# Shaping a minibinder against EcfA1

The surface that the binder covered on its target, energy-coupling factor transporter ATP-binding protein EcfA1, combined arginine-rich loops with aromatic and aliphatic side chains on nearby helices and a strand. The binder was a 93-residue miniprotein. All structures were predicted, and every change in binding was a computational model's assessment of those interfaces, not a measurement.

Target sequence: MLEATVADFGYRRRRSTLVDVDVQLSAGRTVLLGPNGAGKTTLLKALAGAVGYRGSLSLDGVAVSPRTRRPETFRRAVGWLPQRVIPFPNLTAREHVAYVGWLKGMRASDAWTRAERALAMVGLTAEGAARAHTLSGGQTRRLGIAGVLVHDARYLLLDEPTAGLDPNERDRLVEVLRSIEIDRAVLVSTHDTDTLIDGESRIHVLVDGRSRFVGPYSSFVSGHEGGSESMQLRQAYAAMVRAD

Starting binder: MKTVIIEIVVEPDEDGKPDTTIDILKNNGFDLEKAQDLANTIADFFENQEFEDIVDNHLGDELDEDSKVEIKQEVTPTGDELEKLVTIVEIKN

This is the structural model for those sequences.
């Protein structure tokens, strides 16, 4: 289990803040839901170690400093996919994934071999020899996921992975997520209820840098019964955003 | 004007694992320990290439609205299929 409390975080040059945000990730999908600007991207960066914060952090029961550089064991176990994926220039898809694995501490030969498997897990086997910069937006997102799978990350932090994708690309990505979350803890951020939430999801609603809800799907929609599941989710979400 | 220029080089060692070298090529006015910590953190996230928040987290106290951050990366072949990564971070205040 990855566990964190962000007691306080803020950028000196920005007004984005997080206050008293508790995170607990275990196997399956947790959906970090909130409007743009709520602090979702900041929270993912803090969990990944790209920024330090005041609070606590533990990986599988072992305390880790949230203020300093993460140890190698943490950096290999926790994979972070930013909202924008930029492949290294002049590399094929397989070369890019292998290079990411190598940068994470893998031997070059292992990284090359594992890159092929990672591409297969995300449905990109046929594209392995193609130049990474020629990939579509949806393929590039899946390439990014392959980059966190290649070093065998057990905790995946995915920043709006379906944003801007057409319906077919989105469905492909959702299929990938369902496959990888069987054995992994997956935190996905989103600003809407339409794509990433199902009855087995845990929901974490973030508004203005503070948690408004944390719990299972059934608790999230409780008190909003009636109509379709889609209607129930939208009503529950709207209530959380409007609770100011 | 404060200026720091950091060179981060990742290249294969004898066993084919990554070996990272960080050199502060120039530093006029920035805290050296913070610049070193920044370089180490950038090295942990090269694949993401989103460094602005990392820079702000480590050096934000020493930056203002007019500060400029420039980061360039080059992948250079090393003979085998492994490639050398050179990252230059230049920050001016």
């Amino acid at each position: 289990m990855l566990e964190a409390t962000v007691a306080d975080f803020g950028y000196r040059r920005r007004r984005s803040t997080l206050v008293d945000v508790d995170v607990q990730l275990s196997a399956g999908r947790t959906v970090l839901l909130g409007p743009n600007g709520a602090g979702k991207t900041t929270l993912l960066k803090a969990l990944a170690g790209a920024v330090g914060y005041r609070g606590s952090l533990s990986l599988d029961g072992v305390a880790v400093s949230p203020r300093t550089r993460r140890p190698e064991t943490f950096r290999r176990a926790v994979g972070w996919l930013p909202q924008r994926v930029i492949p290294f220039p002049n590399l094929t898809a397989r070369e890019h994934v292998a290079y990411v694995g190598w940068l994470k501490g893998m031997r070059a030969s292992d990284a090359w071999t594992r890159a092929e498997r990672a591409l297969a897990m995300v449905g990109l086997t046929a594209e392995g020899a193609a130049r990474a910069h020629t990939l579509s937006g949806g393929q590039t997102r899946r390439l990014g996921i392959a980059g966190v799978l290649v070093h065998d990350a057990r905790y995946l932090l995915l920043d709006e992975p379906t944003a801007g994708l057409d319906p077919n690309e989105r469905d492909r990505l959702v299929e990938v997520l369902r496959s990888i979350e069987i054995d992994r803890a997956v935190l996905v951020s989103t600003h809407d209820t339409d794509t990433l939430i199902d009855g087995e999801s845990r929901i974490h609603v973030l508004v203005d840098g503070r948690s408004r809800f944390v719990g299972p799907y059934s608790s999230f929609v409780s008190g909003h019964e009636g109509g379709s599941e889609s209607m129930q989710l939208r009503q529950a979400y709207a209530a959380m955003v409007r609770a100011d | 004007m404060k200026t720091v220029i950091i060179e981060i080089v990742v290249e294969p060692d004898e066993d084919g694992k990554p070996d990272t070298t960080i050199d502060i090529l120039k530093n006029n006015g920035f805290d050296l320990e913070k610049a070193q910590d920044l370089a180490n953190t950038i090295a942990d996230f090269f694949e993401n290439q989103e460094f602005e928040d990392i820079v702000d987290n480590h050096l934000g106290d020493e930056l203002d609205e007019d500060s400029k951050v420039e980061i360039k990366q080059e992948v250079t072949p090393t003979g085998d299929e492994l490639e050398k990564l050179v990252t230059i971070v230049e920050i001016k205040n």

The binder's first helix placed Asp44 beside target Arg69 and Arg75, and the following loop crossed target Trp80 and Lys104. Its second helix faced target Tyr11 through Arg14, while its strands covered target Tyr99, Trp102 and Leu103. Each round made two substitutions in the parent, the best design up to that point.

## The central loop and its flanks

Round 1 changed binder proline 12 to glutamate and asparagine 48 to tyrosine. The variant scored about level with the parent, which was retained. On the first strand, Glu12 lay against target Trp102 as proline had. In the loop, Tyr48 kept the contacts with target Trp80 and Pro82 and added a hydrogen bond to the Trp80 backbone, without evident benefit.

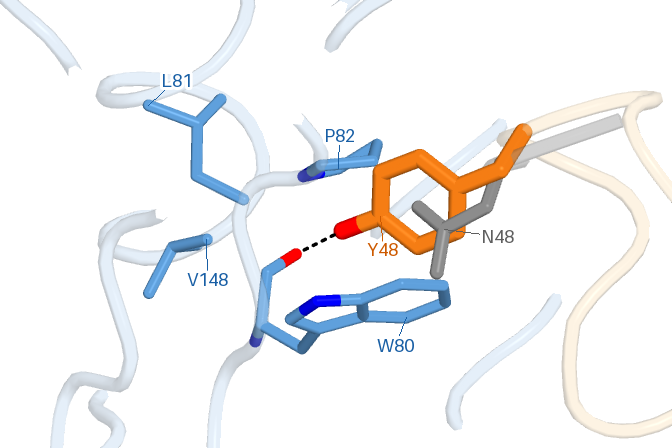
Binder asparagine 48 to tyrosine near target Trp80 and Pro82, with the old side chain gray, the new one orange and target residues blue. The close-ups each come from a single predicted structure, whose polar contacts are dashed; some don't hold up in repeat predictions, and the text doesn't count them.

Round 2 substituted aspartate 44 to leucine and aspartate 56 to glutamine, one in each binder helix. By the score, the result was inferior to the parent. Leu44 still touched target Arg75 but lost the salt bridges to Arg69 and Arg75 and the backbone hydrogen bond to Lys104. Gln56 exchanged a salt bridge with target Arg13 for contact with Tyr11. Removing negative charge opposite arginines probably hurt, although the two effects could not be separated.

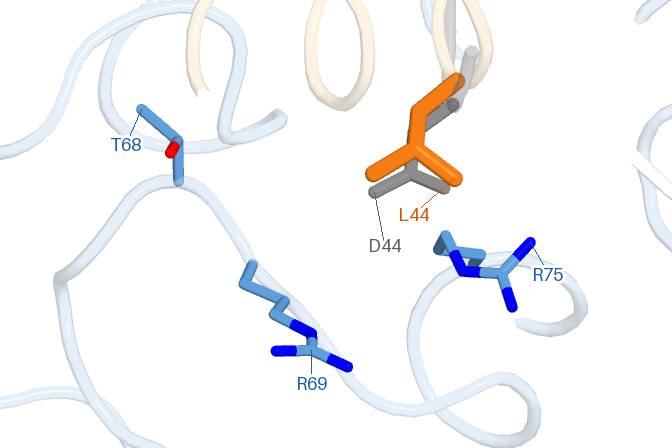
Binder aspartate 44 to leucine beside target Arg69 and Arg75.

In round 3, binder valine 4 went to alanine and phenylalanine 51 to tyrosine. The score was essentially unchanged, and the parent stayed. Neither position made lasting contact with the target before or after, which plausibly explained the indifference.

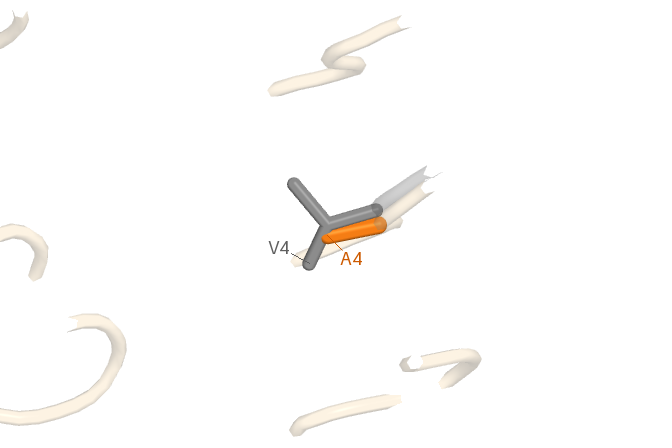
Binder valine 4 to alanine, with no target residue near enough to draw.

## The strands and the central loop

Round 4 paired binder glutamine 49 to glutamate with leucine 82 to valine, and proved comparable to the parent without replacing it. Glu49 rested against target Ile86 instead of hydrogen bonding to its backbone. Val82, on the fourth strand, preserved contact with target Trp102 and Ala108 and also met Tyr99, so a smaller hydrophobic residue seemed adequate.

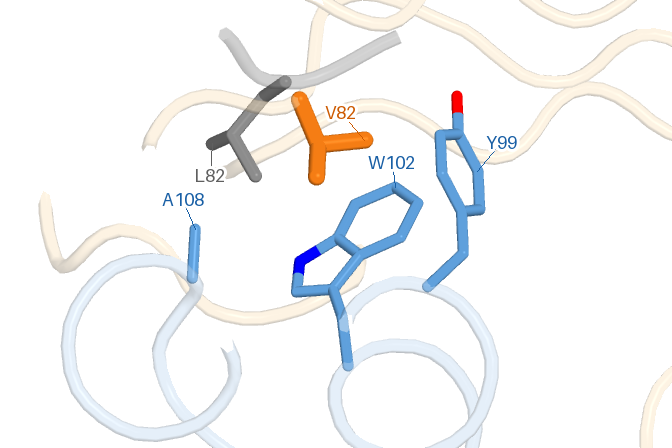
Binder leucine 82 to valine among target Tyr99, Trp102 and Ala108.

Binder lysine 17 to valine and phenylalanine 46 to valine made up round 5. Neither superior nor inferior by the score, the pair was set aside. Val17, on the second strand, lost the contact with target Arg107, and Val46 only grazed target Phe88 and Leu103, the latter previously covered by the ring. The contacts did not explain why this looser fit was tolerated.

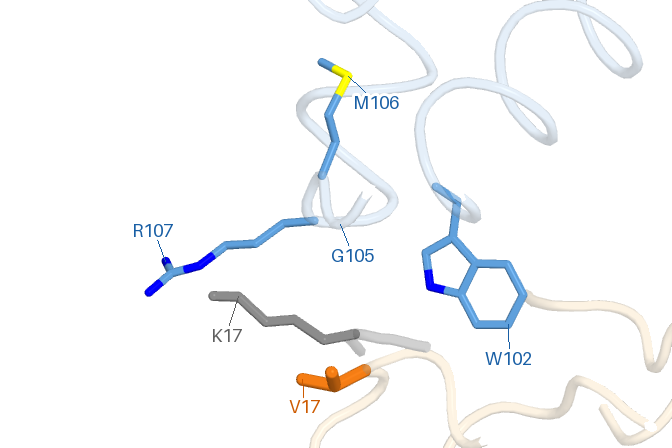
Binder lysine 17 to valine near target Trp102, Gly105 and Arg107.

Round 6 combined binder glycine 16 to aspartate with asparagine 48 to tyrosine. The outcome was a near tie, leaving the parent in place. Position 16 hydrogen bonded to target Trp102 and Ala108 through its backbone, and acquiring a side chain left that intact. Tyr48 again reached the backbone of target Trp80.

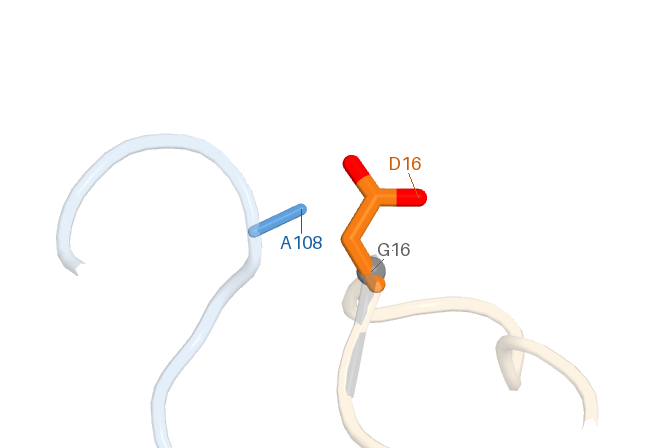
Binder glycine 16 to aspartate next to target Ala108.

Round 7 took binder proline 18 to leucine and glutamate 50 to tryptophan, giving a design inferior by the score. Leu18, on the second strand, stayed on target Trp102 but shifted from Gly105 to Leu103. Where Glu50 had touched only target Pro82, tryptophan also spread over Lys45, Ala50 and Trp80. However, binder Gln49 lost its hydrogen bond to target Ile86, and binder Asp53 its salt bridge to target Arg14. The added bulk may have unsettled useful polar interactions.

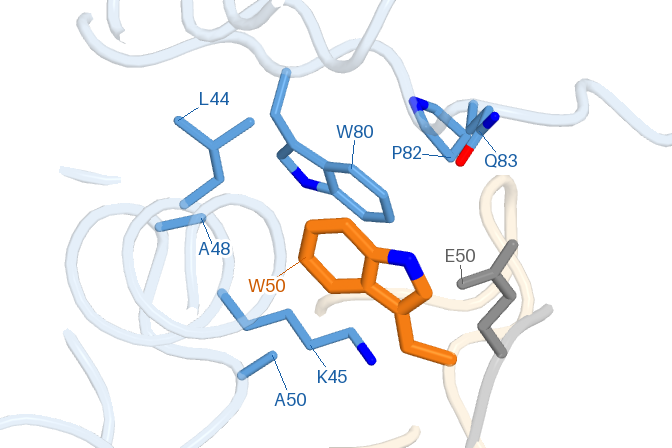
Binder glutamate 50 to tryptophan amid target Lys45, Ala50, Trp80 and Pro82.

Round 8 changed phenylalanine 45 to tyrosine and asparagine 48 to aspartate in the binder's central loop. This design was superior by the score and became the parent. Tyr45 kept the ring's contacts with target Ala48, Gly49, Ala50 and Trp80, reached Arg75, and hydrogen bonded to the Ala48 backbone. Asp48 stayed against target Trp80, left Pro82 and formed a salt bridge with Lys45. Each added a polar interaction with little change of shape, and either could have produced the predicted gain.

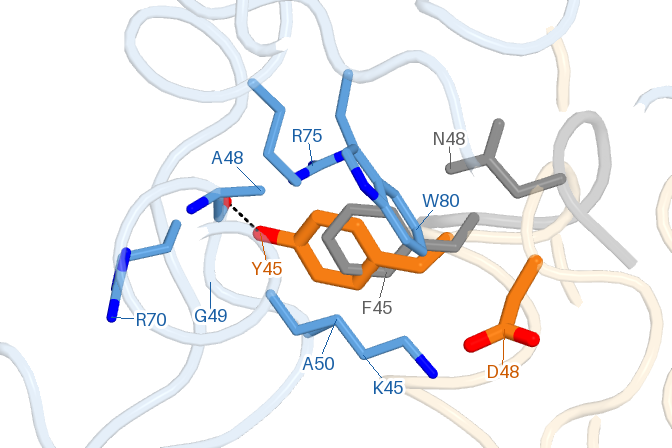
Binder phenylalanine 45 to tyrosine and asparagine 48 to aspartate, with target Lys45, Ala48, Arg75 and Trp80.

In round 9, binder proline 77 went to lysine and valine 89 to threonine. The score placed this variant as superior to its parent, and both substitutions were carried forward. On the third strand, Pro77 had merely brushed target Asn90, whereas Lys77 lay against Leu91 and Tyr99, as lysine's long hydrocarbon stem allows. Position 89, on the fourth strand, had no persistent target contact in either form. Lys77 was thus the likelier contributor, though it was never tested alone.

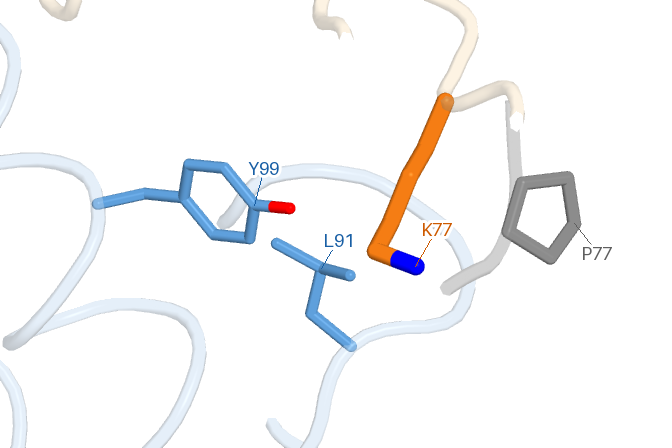
Binder proline 77 to lysine beside target Leu91 and Tyr99, with the old binder overlaid on the new pose.

## Opposite the target's lysines and arginines

Round 10 introduced binder glutamate 47 to valine and glycine 60 to tyrosine. The pair scored as inferior to the new parent. Val47 kept contact with target Val100 and added Phe88, but could not form the salt bridge to Lys104, which also lost its hydrogen bond to the backbone of binder Asp44. In the second helix, Tyr60 leaned on target Arg12, which glycine had scarcely reached. The extra packing apparently did not repay the lost polar contacts.

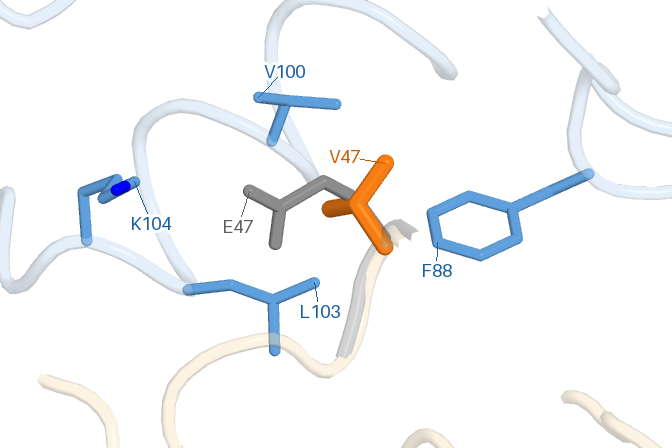
Binder glutamate 47 to valine near target Phe88, Val100 and Lys104.

Binder glutamate 50 to lysine and aspartate 53 to threonine followed in round 11, and the parent remained superior by the score. Glu50 had by now formed a salt bridge with target Arg84, so lysine set two positive charges together. Thr53 still touched target Tyr11 and Lys45 and hydrogen bonded to the latter, but lost aspartate's salt bridges to Arg14 and Lys45 and its hydrogen bond to Tyr11. Both changes plausibly weakened the charge match.

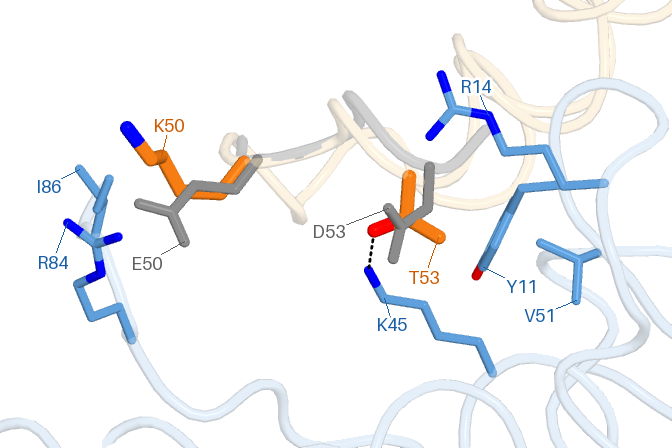
Binder glutamate 50 to lysine and aspartate 53 to threonine, with target Tyr11, Arg14, Lys45 and Arg84.

Round 12 changed binder aspartate 44 to tyrosine and asparagine 57 to aspartate. By the score, this design was far inferior. Tyr44 lay along target Arg69, Arg70 and Arg75 and hydrogen bonded to the Arg70 backbone, but the salt bridges and the bond to Lys104 vanished. In the second helix, Asp57 stayed on target Val51 but lost the hydrogen bond to the Gly52 backbone, perhaps because aspartate lacks asparagine's amide donor. Together with round 2, this suggested that packing could not replace charge at position 44.

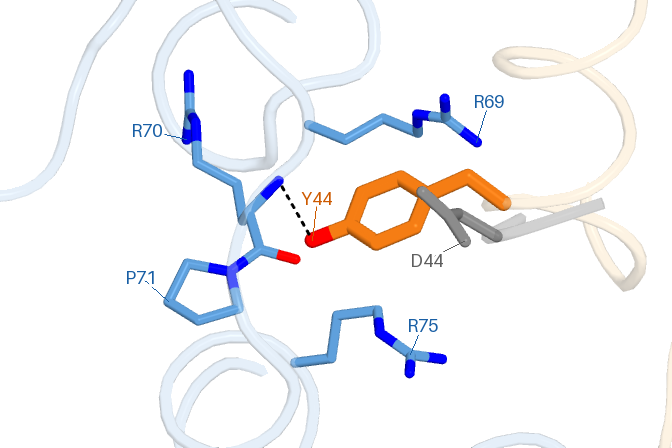
Binder aspartate 44 to tyrosine beside target Arg69, Arg70 and Arg75.

Round 13 joined binder lysine 17 to valine with aspartate 56 to tyrosine, and came out inferior by the score. Val17 largely withdrew from target Arg107. Tyr56 touched target Tyr11 and Arg12 but gave up aspartate's hydrogen bonds to the Arg12 and Arg13 backbone, and neighbouring salt bridges broke or changed partners. Since Val17 had been tolerated in round 5, position 56 was the more probable cause.

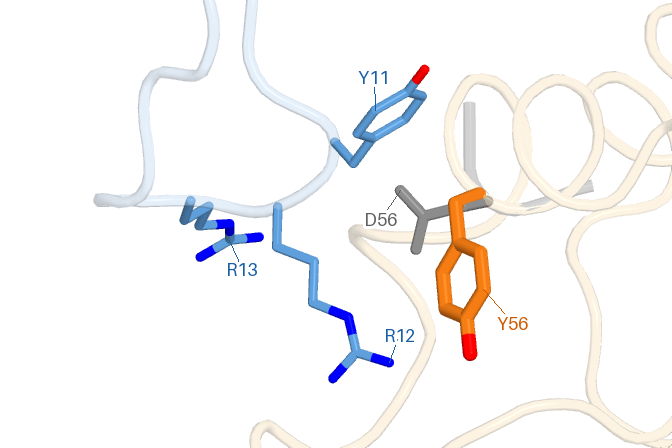
Binder aspartate 56 to tyrosine against target Tyr11, Arg12 and Arg13.

In round 14, binder glutamate 47 went to isoleucine and glutamate 65 to aspartate. The score marked the variant as inferior. Asp65, in a loop where glutamate had only skimmed target Arg13, gained a salt bridge with Arg12. Ile47 contacted target Phe88, His96 and Val100, but Lys104 again lost its salt bridge and its bond to the binder Asp44 backbone. The resemblance to round 10 pointed to a preference for an acid at position 47.

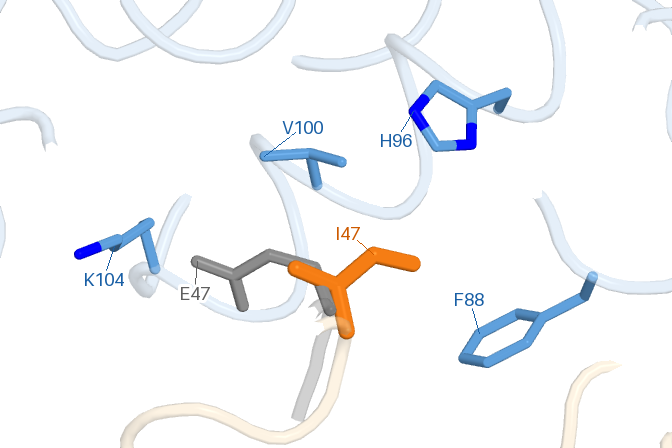
Binder glutamate 47 to isoleucine among target Phe88, His96, Val100 and Lys104.

## The aromatic pair in the central loop

Round 15 changed binder phenylalanine 30 to leucine and returned tyrosine 45 to phenylalanine. The variant scored on a par with the parent, which was kept. Loop position 30 had no stable target contact either way. Phe45 lost the hydrogen bond to target Ala48 and the contact with Arg75, but sat against Ala48, Gly49, Ala50 and Trp80. The hydroxyl therefore seemed dispensable. That hinted at a role for binder Asp48 in round 8, although its salt bridge had not persisted in the current parent.

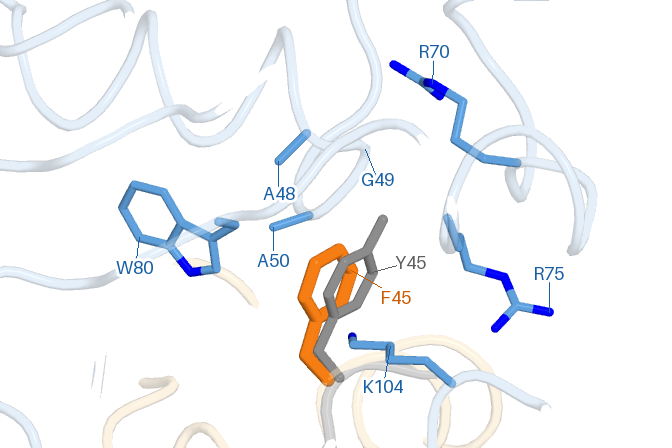
Binder tyrosine 45 to phenylalanine near target Ala48, Gly49, Ala50 and Trp80.

Round 16 combined binder phenylalanine 46 to valine with glutamate 47 to isoleucine. The result was far inferior to the parent by the score. Val46 held on to target Leu103 but lost Phe88, while Ile47 touched target Phe88 and Val100 without the salt bridge to Lys104. Hydrogen bonds from binder Asp44 and Gln49 also disappeared. The drop exceeded that of round 14, so Val46, tolerated in round 5, may have become costly once the adjacent acid was gone.

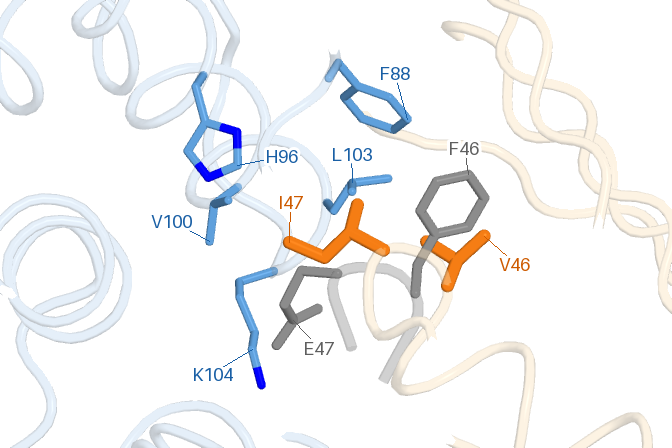
Binder phenylalanine 46 to valine and glutamate 47 to isoleucine, with target Phe88, Val100, Leu103 and Lys104.

## The whole interface

The best design came from round 9 and carried phenylalanine 45 to tyrosine, asparagine 48 to aspartate, proline 77 to lysine and valine 89 to threonine. It was far superior to the start by the score, and its interface was predicted with confidence.

Final binder: MKTVIIEIVVEPDEDGKPDTTIDILKNNGFDLEKAQDLANTIADYFEDQEFEDIVDNHLGDELDEDSKVEIKQEVTKTGDELEKLVTITEIKN

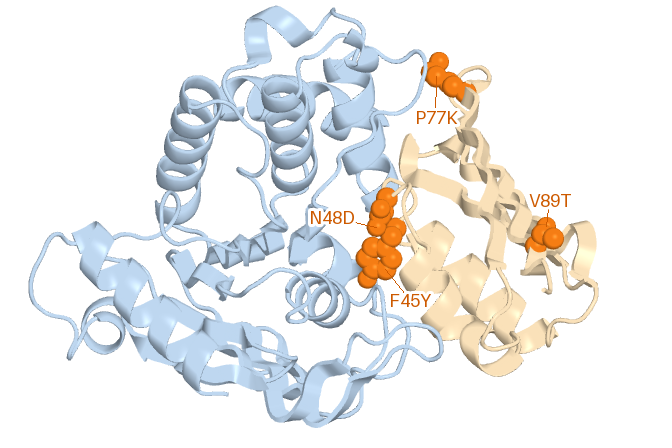
The final complex, with the target pale blue, the binder pale orange and side chains that differ from the start as orange spheres.

The predictions favored acidic binder residues opposite the target's positive charges. The best supported were Asp44, facing target Arg69 and Arg75, and Glu47, facing target Lys104. Binder Glu50 near target Arg84, Asp53 near target Arg14 and Lys45, and the small hydrogen-bonding Asp56 and Asn57 also appeared worth keeping, though paired substitutions left their individual shares uncertain.

Around these, the favored binder had an aromatic ring at 45, possibly an acid at 48, phenylalanine at 46 and a side chain at 77 long enough to reach target Leu91 and Tyr99, while its strands kept nonpolar contact with target Trp102 and Leu103. The predictions disfavored designs that put a positive charge beside target Arg84 or traded interface acids for hydrophobic or bulky aromatic residues, even when these touched more of the target.